# Side-chain requirements of a nanobody against a Micromonospora DUF5753 protein

The target was a DUF5753 domain-containing protein from an unclassified Micromonospora, possibly represented here by a single domain. Its binding site combined a largely hydrophobic strand surface with helices and loops bearing charged and polar groups. The binder was a 126-residue nanobody, numbered sequentially rather than by an antibody scheme.

Target sequence: MLREATMLRWYEHGWVPGLLQTEAYVRAVYACNDRISTEEAERRVVRRLEQQRVLDGENLSLLVATLDESVLRRPIGGPKVMREQVLHLANLAAEHPRVRLHVVPSSAGAYAGLDGPFIIARVTGGEEVVYLDNQLLGQVVARETDIAEVRDVWEAILGEALAPQQSIDKLMEVAETWI

Starting nanobody: QVQLQESGGGLVQAGGSLRLSCAASERTFFIDRMGWFRQGPGKEREFAAAITVSDGTTYYADSVKGRFTISRDNDKNTVYLQMNSLKPDDTAVYYCAAELMDLFGRPTEDNEPSYWGQGTQVTVSS

Predicted starting complex, target first:
Amino acid sequence: MLREATMLRWYEHGWVPGLLQTEAYVRAVYACNDRISTEEAERRVVRRLEQQRVLDGENLSLLVATLDESVLRRPIGGPKVMREQVLHLANLAAEHPRVRLHVVPSSAGAYAGLDGPFIIARVTGGEEVVYLDNQLLGQVVARETDIAEVRDVWEAILGEALAPQQSIDKLMEVAETWI
Amino acid sequence: QVQLQESGGGLVQAGGSLRLSCAASERTFFIDRMGWFRQGPGKEREFAAAITVSDGTTYYADSVKGRFTISRDNDKNTVYLQMNSLKPDDTAVYYCAAELMDLFGRPTEDNEPSYWGQGTQVTVSS
């Protein structure tokens, strides 16, 4: 469970990570899925926002997110929603003691993260588990050899990413482009 | 890979009780909810009960509310379904199911649980 995680390493290339989404962004995300009812969409919005309280919990010492620059430039919900969302990320990175953000700039070209998003969770006791995303189902991975491979991908992504302050500067720059 | 294993099914007389268990085979750090669905003879699978693993909030179908109680033991990655005042209409294969947290930013399309057990038969005789 996320409330028992002590550290999260989180890579995204398509969407803002769910724990870091503003309410307006969450609503825009579910508005683009016309295969679910308005009532179901509202339930999913509420649940995603409730899960964000893990950032206020006692067990989590650090969340590190690496974000492909394209995440910041995709017009989800329109310019106003995106500006608010990107500024929220910049504020979290600058002010939240347990959140660190890294942007992978478009100039990185092809890199290991393009295969898909993932989360590495370290839990109480030091064990790690991986949560992989895909188009159909999320997949929890506990086999050590597979976890080690995802750790290697994480290190490769981080090597392509901007440093924390450069990433805050990039977030502010991108926010200004959303009119 | 998460595997779910049910136990506790069987034959019971109407008015009786059974307790079902569902254990996850691996640590379930990304599981949001666990619960039970059931499929009676000639019927479609239907929701019975669920519990949010982190805070213990429970959900019940109207047909079982007041008679069934779902509970959890997070240390053992196990949920329990206490079924009281059983009726012949409760006869079904009961499936444990688990839903993963909605953490990635994309919109999820279906309300399908991510993992299913093999099912355990509950038969309630008249």
């Amino acid at each position: 469970m996320l409330r028992e995680a002590t550290m999260l390493r989180w890579y995204e290339h398509g969407w803002v990570p769910g724990l870091l989404q503003t309410e307006a962004y969450v609503r825009a995300v579910y508005a683009c899925n016309d295969r679910i009812s308005t009532e179901e969409a509202e339930r999913r919005v509420v649940r995603r926002l409730e899960q964000q309280r893990v950032l206020d919990g006692e067990n989590l010492s650090l969340l590190v997110a690496t974000l492909d620059e394209s995440v910041l430039r995709r017009p989800i919900g329109g310019p106003k929603v995106m500006r608010e969302q990107v500024l929220h990320l910049a504020n979290l990175a600058a002010e939240h003691p347990r959140v660190r953000l890294h942007v992978v700039p478009s100039s990185a070209g092809a890199y290991a993260g393009l295969d898909g998003p993932f989360i590495i969770a370290r839990v109480t006791g030091g064990e790690e588990v991986v949560y992989l995303d895909n188009q159909l189902l999320g997949q929890v991975v506990a086999r050590e050899t597979d976890i080690a491979e995802v750790r290697d991908v994480w290190e490769a992504i981080l090597g392509e990413a901007l440093a924390p302050q450069q990433s805050i500067d990039k977030l502010m720059e991108v926010a200004e482009t959303w009119i | 890979q998460v595997q779910l294993q049910e136990s506790g099914g069987g034959l019971v007389q109407a008015g009786g009780s059974l307790r079902l268990s569902c254990a996850a085979s691996e640590r379930t750090f990304f599981i949001d909810r666990m619960g039970w669905f059931r499929q009676g003879p000639g019927k479609e699978r239907e929701f019975a009960a669920a519990i949010t693993v982190s805070d213990g909030t429970t959900y019940y179908a109207d047909s079982v509310k007041g008679r069934f109680t779902i509970s959890r033991d997070n240390d053992k990655n196990t949920v329990y379904l206490q079924m009281n005042s059983l009726k012949p209409d409760d006869t079904a294969v009961y499936y444990c199911a688990a839903e993963l947290m909605d953490l990635f930013g994309r919109p999820t399309e279906d309300n399908e649980p991510s993992y299913w057990g093999q099912g355990t038969q509950v038969t309630v005789s008249s």

All structures and binding outcomes were computational estimates, and none was measured. Each variant was compared with the parent sequence, the best design up to that point.

## 1. S54V and F104E

With S54V in CDR2 and F104E in CDR3, computed binding went down. F104 had lain against target P117, F118, I119, Y131, L132 and D133. Glutamate hydrogen-bonded to target Y131 but surrendered most of that packing and brought negative charge beside D133. This probably outweighed the new contact between V54 and target L2.

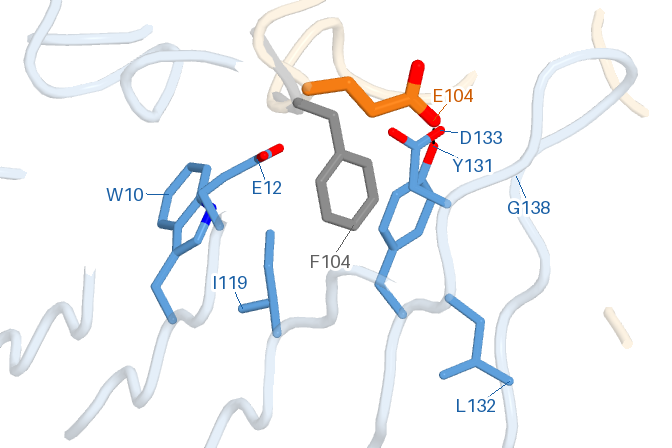
F104E near target I119, Y131 and D133, with the old side chain gray, the new one orange and target residues blue. In every panel, a dashed line is a polar contact in that particular model; the text goes by what most predictions agree on, which may be fewer bonds.

## 2. F29V and D102N

Computed binding rose with F29V in CDR1 and D102N in CDR3, and this variant became the parent sequence. Valine retained contact with target V123 and V129, reached M1 and L2, and formed a backbone hydrogen bond with L2. The smaller side chain may have let the target's N-terminus settle closer. N102 still hydrogen-bonded to target Y30, while the salt bridge to R48 became a hydrogen bond.

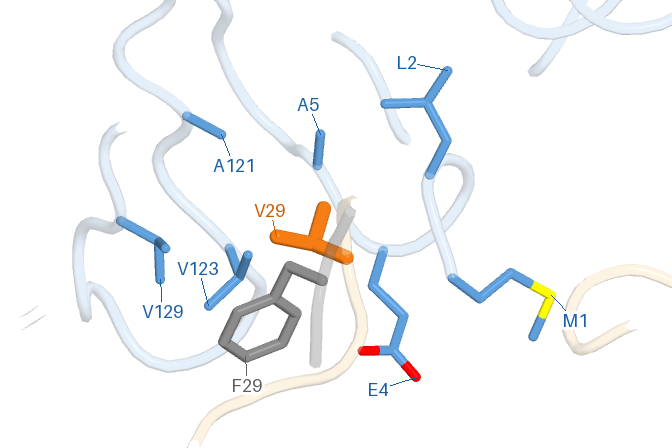
F29V among target M1, L2, V123 and V129.

## 3. L103Y and E109A

The CDR3 replacements L103Y and E109A lowered computed binding sharply. Tyrosine preserved leucine's contacts with target W10, L19 and I119 but lost L2 and Y131, suggesting a poorer fit for the larger ring. Alanine removed the salt bridge from E109 to target R35, so either change could have been responsible.

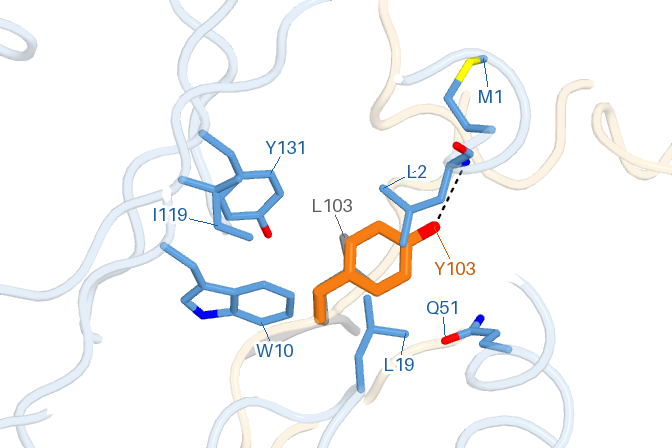
L103Y beside target W10, L19, I119 and Y131.

## 4. V53L and S54D

Combining V53L and S54D in CDR2 raised computed binding, and both were carried forward. S54 had only grazed the target, whereas aspartate formed a salt bridge with its R47, a plausible source of the gain. L53 made less contact with target M1 than valine had, but binder V29 and I31 gained backbone hydrogen bonds to M1.

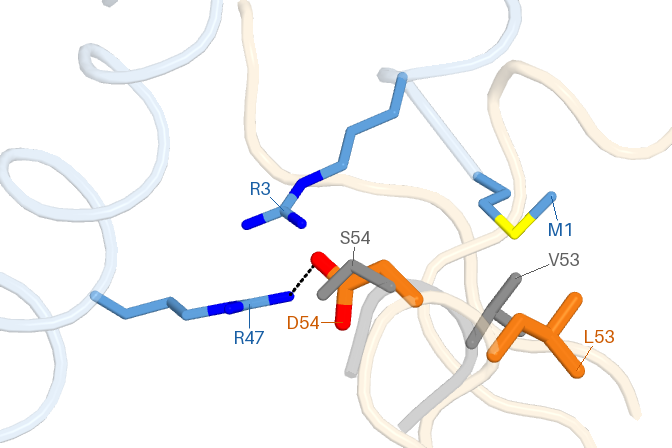
S54D and V53L near target M1, R3 and R47.

## 5. T28W and N102Y

Computed binding fell with T28W in CDR1 and N102Y. Tryptophan kept the backbone hydrogen bond to target M1 and added nothing. Tyrosine lost asparagine's hydrogen bonds to target Y30 and R48, suggesting that a short polar group suited this position better.

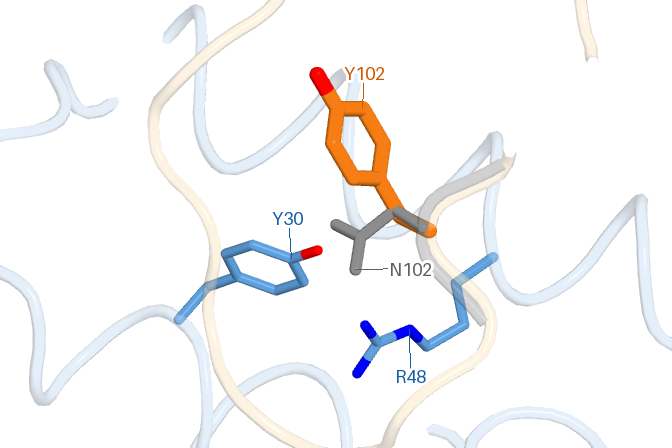
N102Y beside target Y30 and R48.

## 6. F30H and R106T

F30H in CDR1, paired with R106T in CDR3, produced a large drop in computed binding. F30 had covered target I119, A121, V129, V130, Y131 and V140, but the smaller, more polar histidine retained only Y131 and V140. Threonine stayed against target W15 yet lost arginine's salt bridge to D133 and its hydrogen bonds to the N134 and L136 backbone.

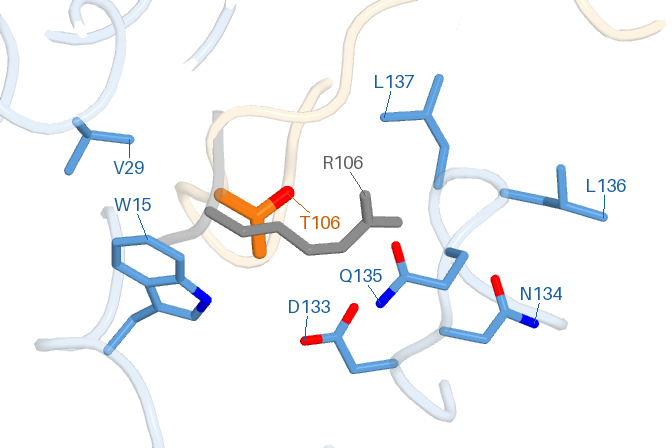
R106T near target W15, D133, N134 and L136.

## 7. V29L and G105D

After V29L and the CDR3 replacement G105D, computed binding went down. Leucine shifted from target A5, A121 and V129 toward M1, L2 and E4. Glycine had bonded to target Q21 and R48 through its backbone; aspartate hydrogen-bonded to Q21 and formed a salt bridge with R48. That attractive pairing evidently did not offset the losses, which included binder R27's salt bridge to target E4.

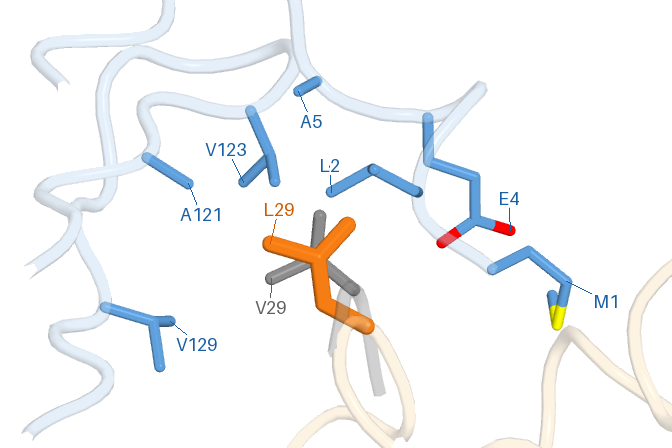
V29L among target E4, A5, A121 and V129.

## 8. V29A and F104L

The variant carrying V29A and F104L showed much lower computed binding. Alanine kept the backbone bonds to target M1 and L2 but lost valine's hydrophobic contacts. Leucine gained target W10 while relinquishing F118 and L132. Both replacements remained nonpolar, so size and shape probably mattered as well.

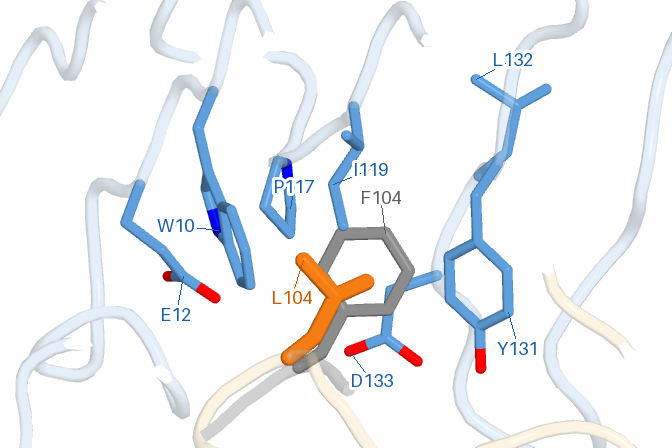
F104L beside target W10, P117, I119 and L132.

## 9. V29F and N102D

Restoring two starting residues through V29F and N102D reduced computed binding. D102 regained its salt bridge to target R48. Phenylalanine touched more of the target's N-terminus than valine, yet lost target V129 and the backbone bond to L2, while binder T28 and I31 lost theirs to M1. The bulky ring may have disturbed this backbone pairing.

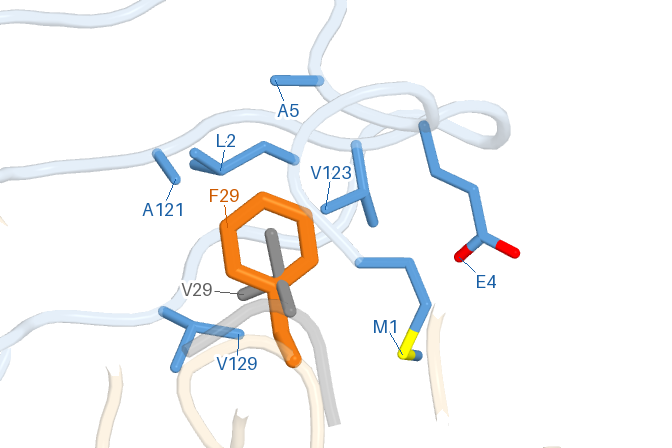
V29F among target M1, L2, V123 and V129.

## 10. F30K and P107G

Computed binding dropped steeply with F30K and the CDR3 replacement P107G. The complex could not be modelled reliably, so the new contacts were unknown. Lysine would have brought charge to the hydrophobic surface beneath F30, and glycine removed a rigid ring that had rested against target W15, V29, Y30 and N33.

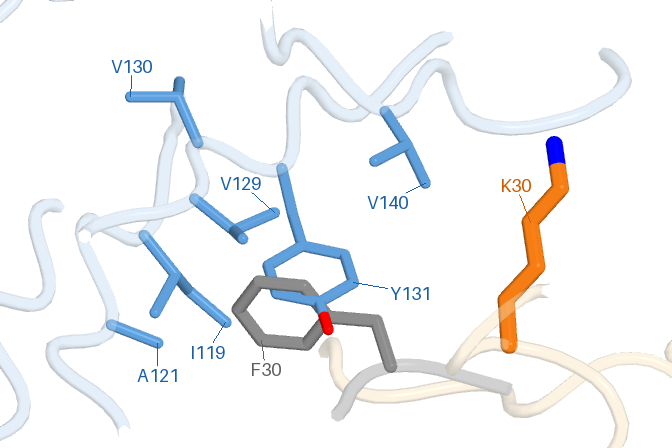
F30K with target I119, A121, V129, Y131 and V140.

## 11. F104M and N111Y

F104M and N111Y, both in CDR3, took computed binding down. Methionine reproduced most of phenylalanine's contacts, losing target L132 and gaining E12, while position 111 only brushed target R44 before and after. The contacts offered little explanation, although a flexible chain may have filled the site less well than a flat ring.

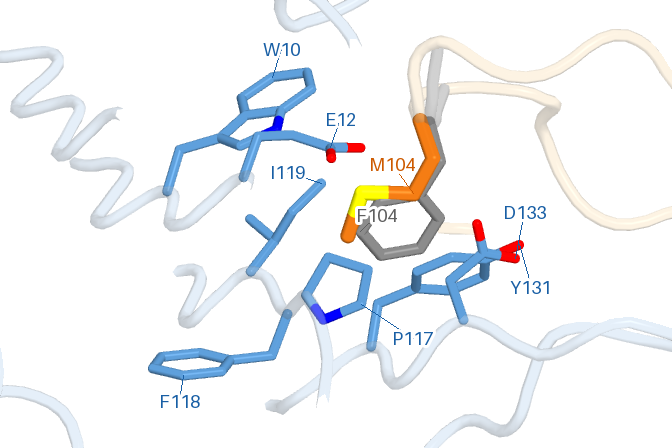
F104M near target E12, F118, I119 and Y131.

## 12. M101P and E109P

Introducing M101P and E109P into CDR3 greatly reduced computed binding. P101 touched target Y131 but lost methionine's backbone hydrogen bond to it, along with the contacts to M1 and L2. P109 lost the salt bridge to target R35 and a backbone bond to R44. Proline lacks an amide hydrogen and restricts the backbone, which may have distorted the loop.

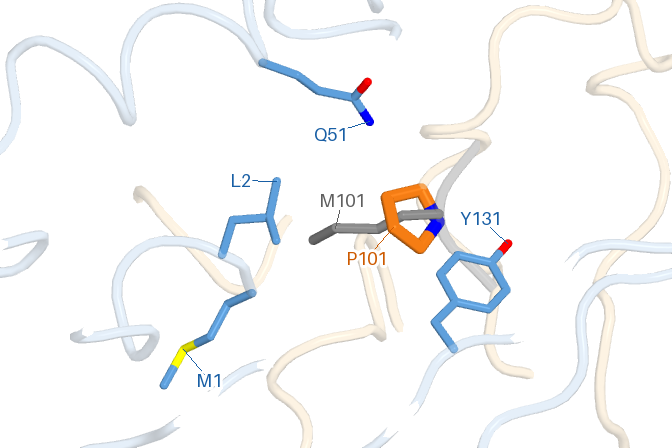
M101P beside target M1, L2 and Y131.

## 13. F30Y and P107K

With F30Y and P107K, computed binding again went far down. Tyrosine retained all of phenylalanine's contacts and added hydrogen bonds to the target backbone at I119, A121 and V129. Lysine abandoned proline's seat against target W15, V29 and Y30, and binder G105 and R106 lost backbone bonds. P107K was therefore the likelier cause, although a cost of burying the hydroxyl could not be excluded.

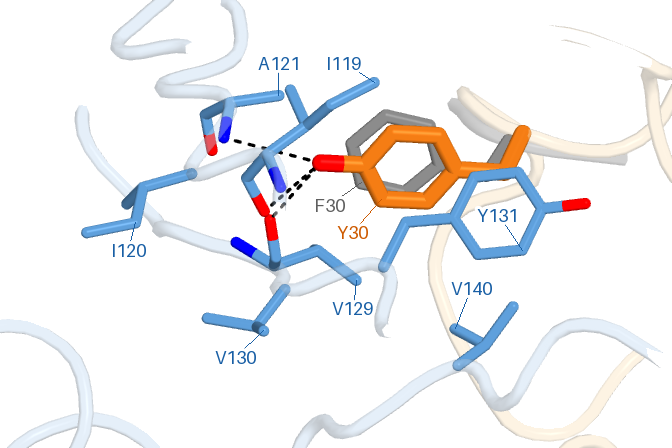
F30Y against target I119, A121, V129 and Y131.

## 14. V29T and F104D

A large fall in computed binding followed V29T and F104D. Threonine hydrogen-bonded to target E4 but lost A5 and A121. Aspartate gave up all of F104's packing and its backbone bond to target R48, and lay beside the like-charged D133. As with glutamate earlier, an acid appeared poorly suited to this site.

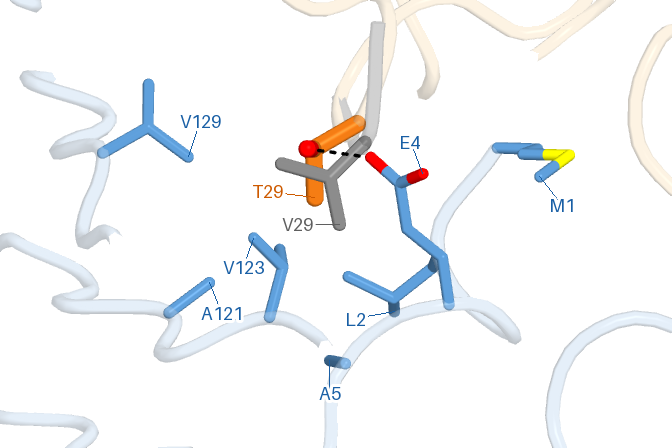
V29T near target E4, A5, A121 and V123.

## 15. F30I and E109D

F30I together with E109D decreased computed binding substantially. Like histidine, isoleucine retained only target Y131 and V140, suggesting that a full six-membered ring was needed to span the strands. Aspartate preserved the charge at position 109 but lost the salt bridge to target R35, presumably through its shorter reach.

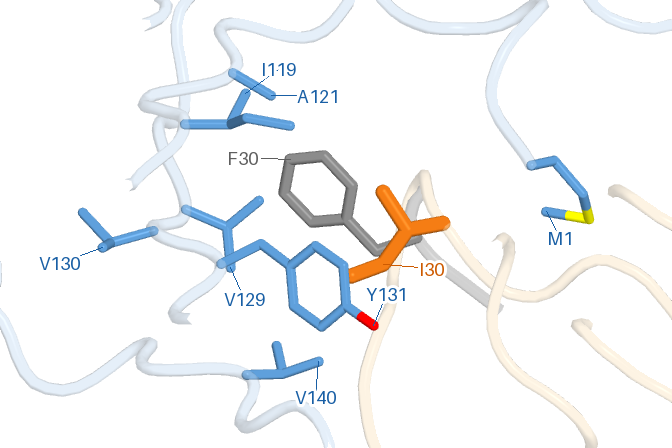
F30I beside target I119, V129, Y131 and V140.

## 16. V29L and D54S

Computed binding declined when V29L was combined with D54S. Leucine again lost target A121 and V129, and binder R27 again lost its salt bridge to target E4. Serine made a backbone bond to target R3 but could not replace aspartate's charge pairing with R47.

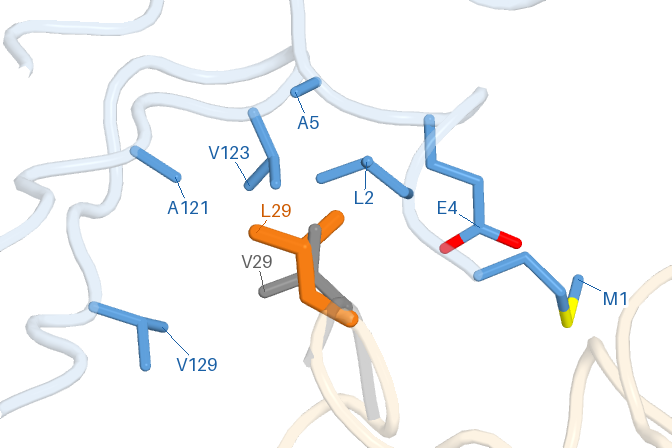
V29L with target L2, E4, A121 and V129.

## 17. L103K and R106Y

L103K and R106Y sent computed binding sharply down. Lysine formed a salt bridge with target D133 but lost leucine's contacts with L2, W10 and I119 and its backbone bond to G18. Tyrosine lay against target W15 and N33 without any of arginine's polar bonds. Pairing D133 from another position apparently did not compensate.

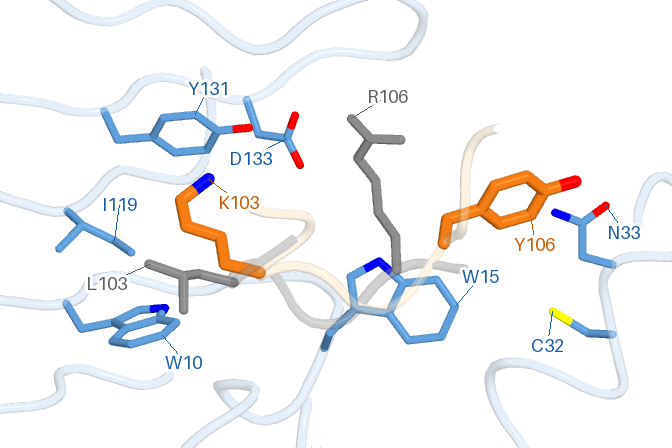
R106Y and L103K near target W10, W15, N33 and D133.

## 18. E26M and S114N

Computed binding went up with E26M in CDR1 and S114N in CDR3, and both were retained. E26 had sat close to the like-charged target E127. Methionine removed that probable repulsion, kept contact with target A142 and reached V140. Position 114 only skimmed target L137 in either form, making E26M the likelier contributor.

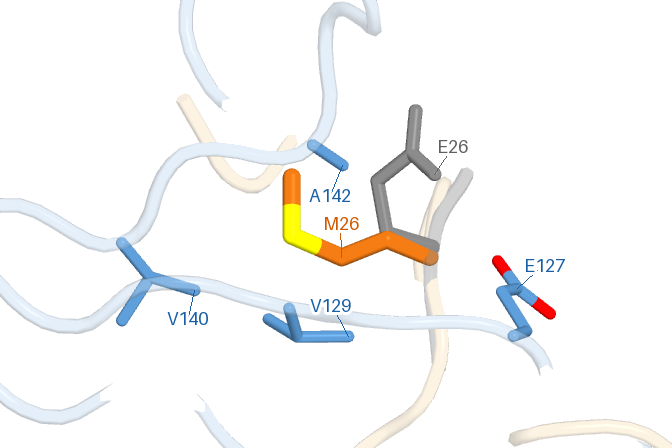
E26M near target E127, V140 and A142.

## The resulting design

The best design overall, variant 18, carried E26M, F29V, V53L, S54D, D102N and S114N. Its computed binding was far above that of the starting nanobody, and its interface was predicted with confidence.

Final nanobody: QVQLQESGGGLVQAGGSLRLSCAASMRTVFIDRMGWFRQGPGKEREFAAAITLDDGTTYYADSVKGRFTISRDNDKNTVYLQMNSLKPDDTAVYYCAAELMNLFGRPTEDNEPNYWGQGTQVTVSS

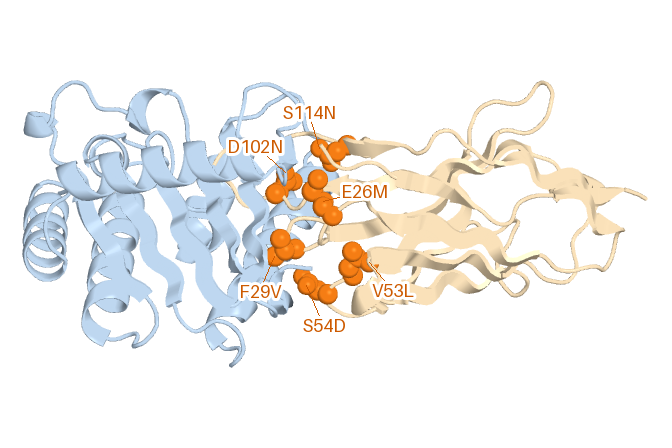
The final complex, with the target pale blue, the binder pale orange and side chains differing from the start shown as orange spheres.

## What the predictions favored

Because replacements came in pairs, preferences at individual positions remained inferences. The predictions favored phenylalanine at binder positions 30 and 104, spread across the strand surface around target I119 and Y131, with L103 against target W10 and M101 against the target's N-terminus. Position 29 suited a compact, branched valine that reached target A121 and V129 while allowing backbone pairing with M1 and L2.

Further along CDR3, the predictions favored glycine at 105, arginine at 106 for target D133, proline at 107 against target W15, and glutamate at 109, long enough to reach target R35. At the periphery, they preferred an uncharged residue at 26, near target E127, and aspartate at 54, near target R3 and R47. Asparagine was retained at 102, although its hydrogen bonds, like the D54 salt bridge, were absent from the final model.

The changes to avoid were charged or smaller side chains at 30 and 104, tyrosine or lysine at 103, removal of P107, and new prolines at 101 and 109. Added polar bonds did not rescue computed binding when hydrophobic packing was lost.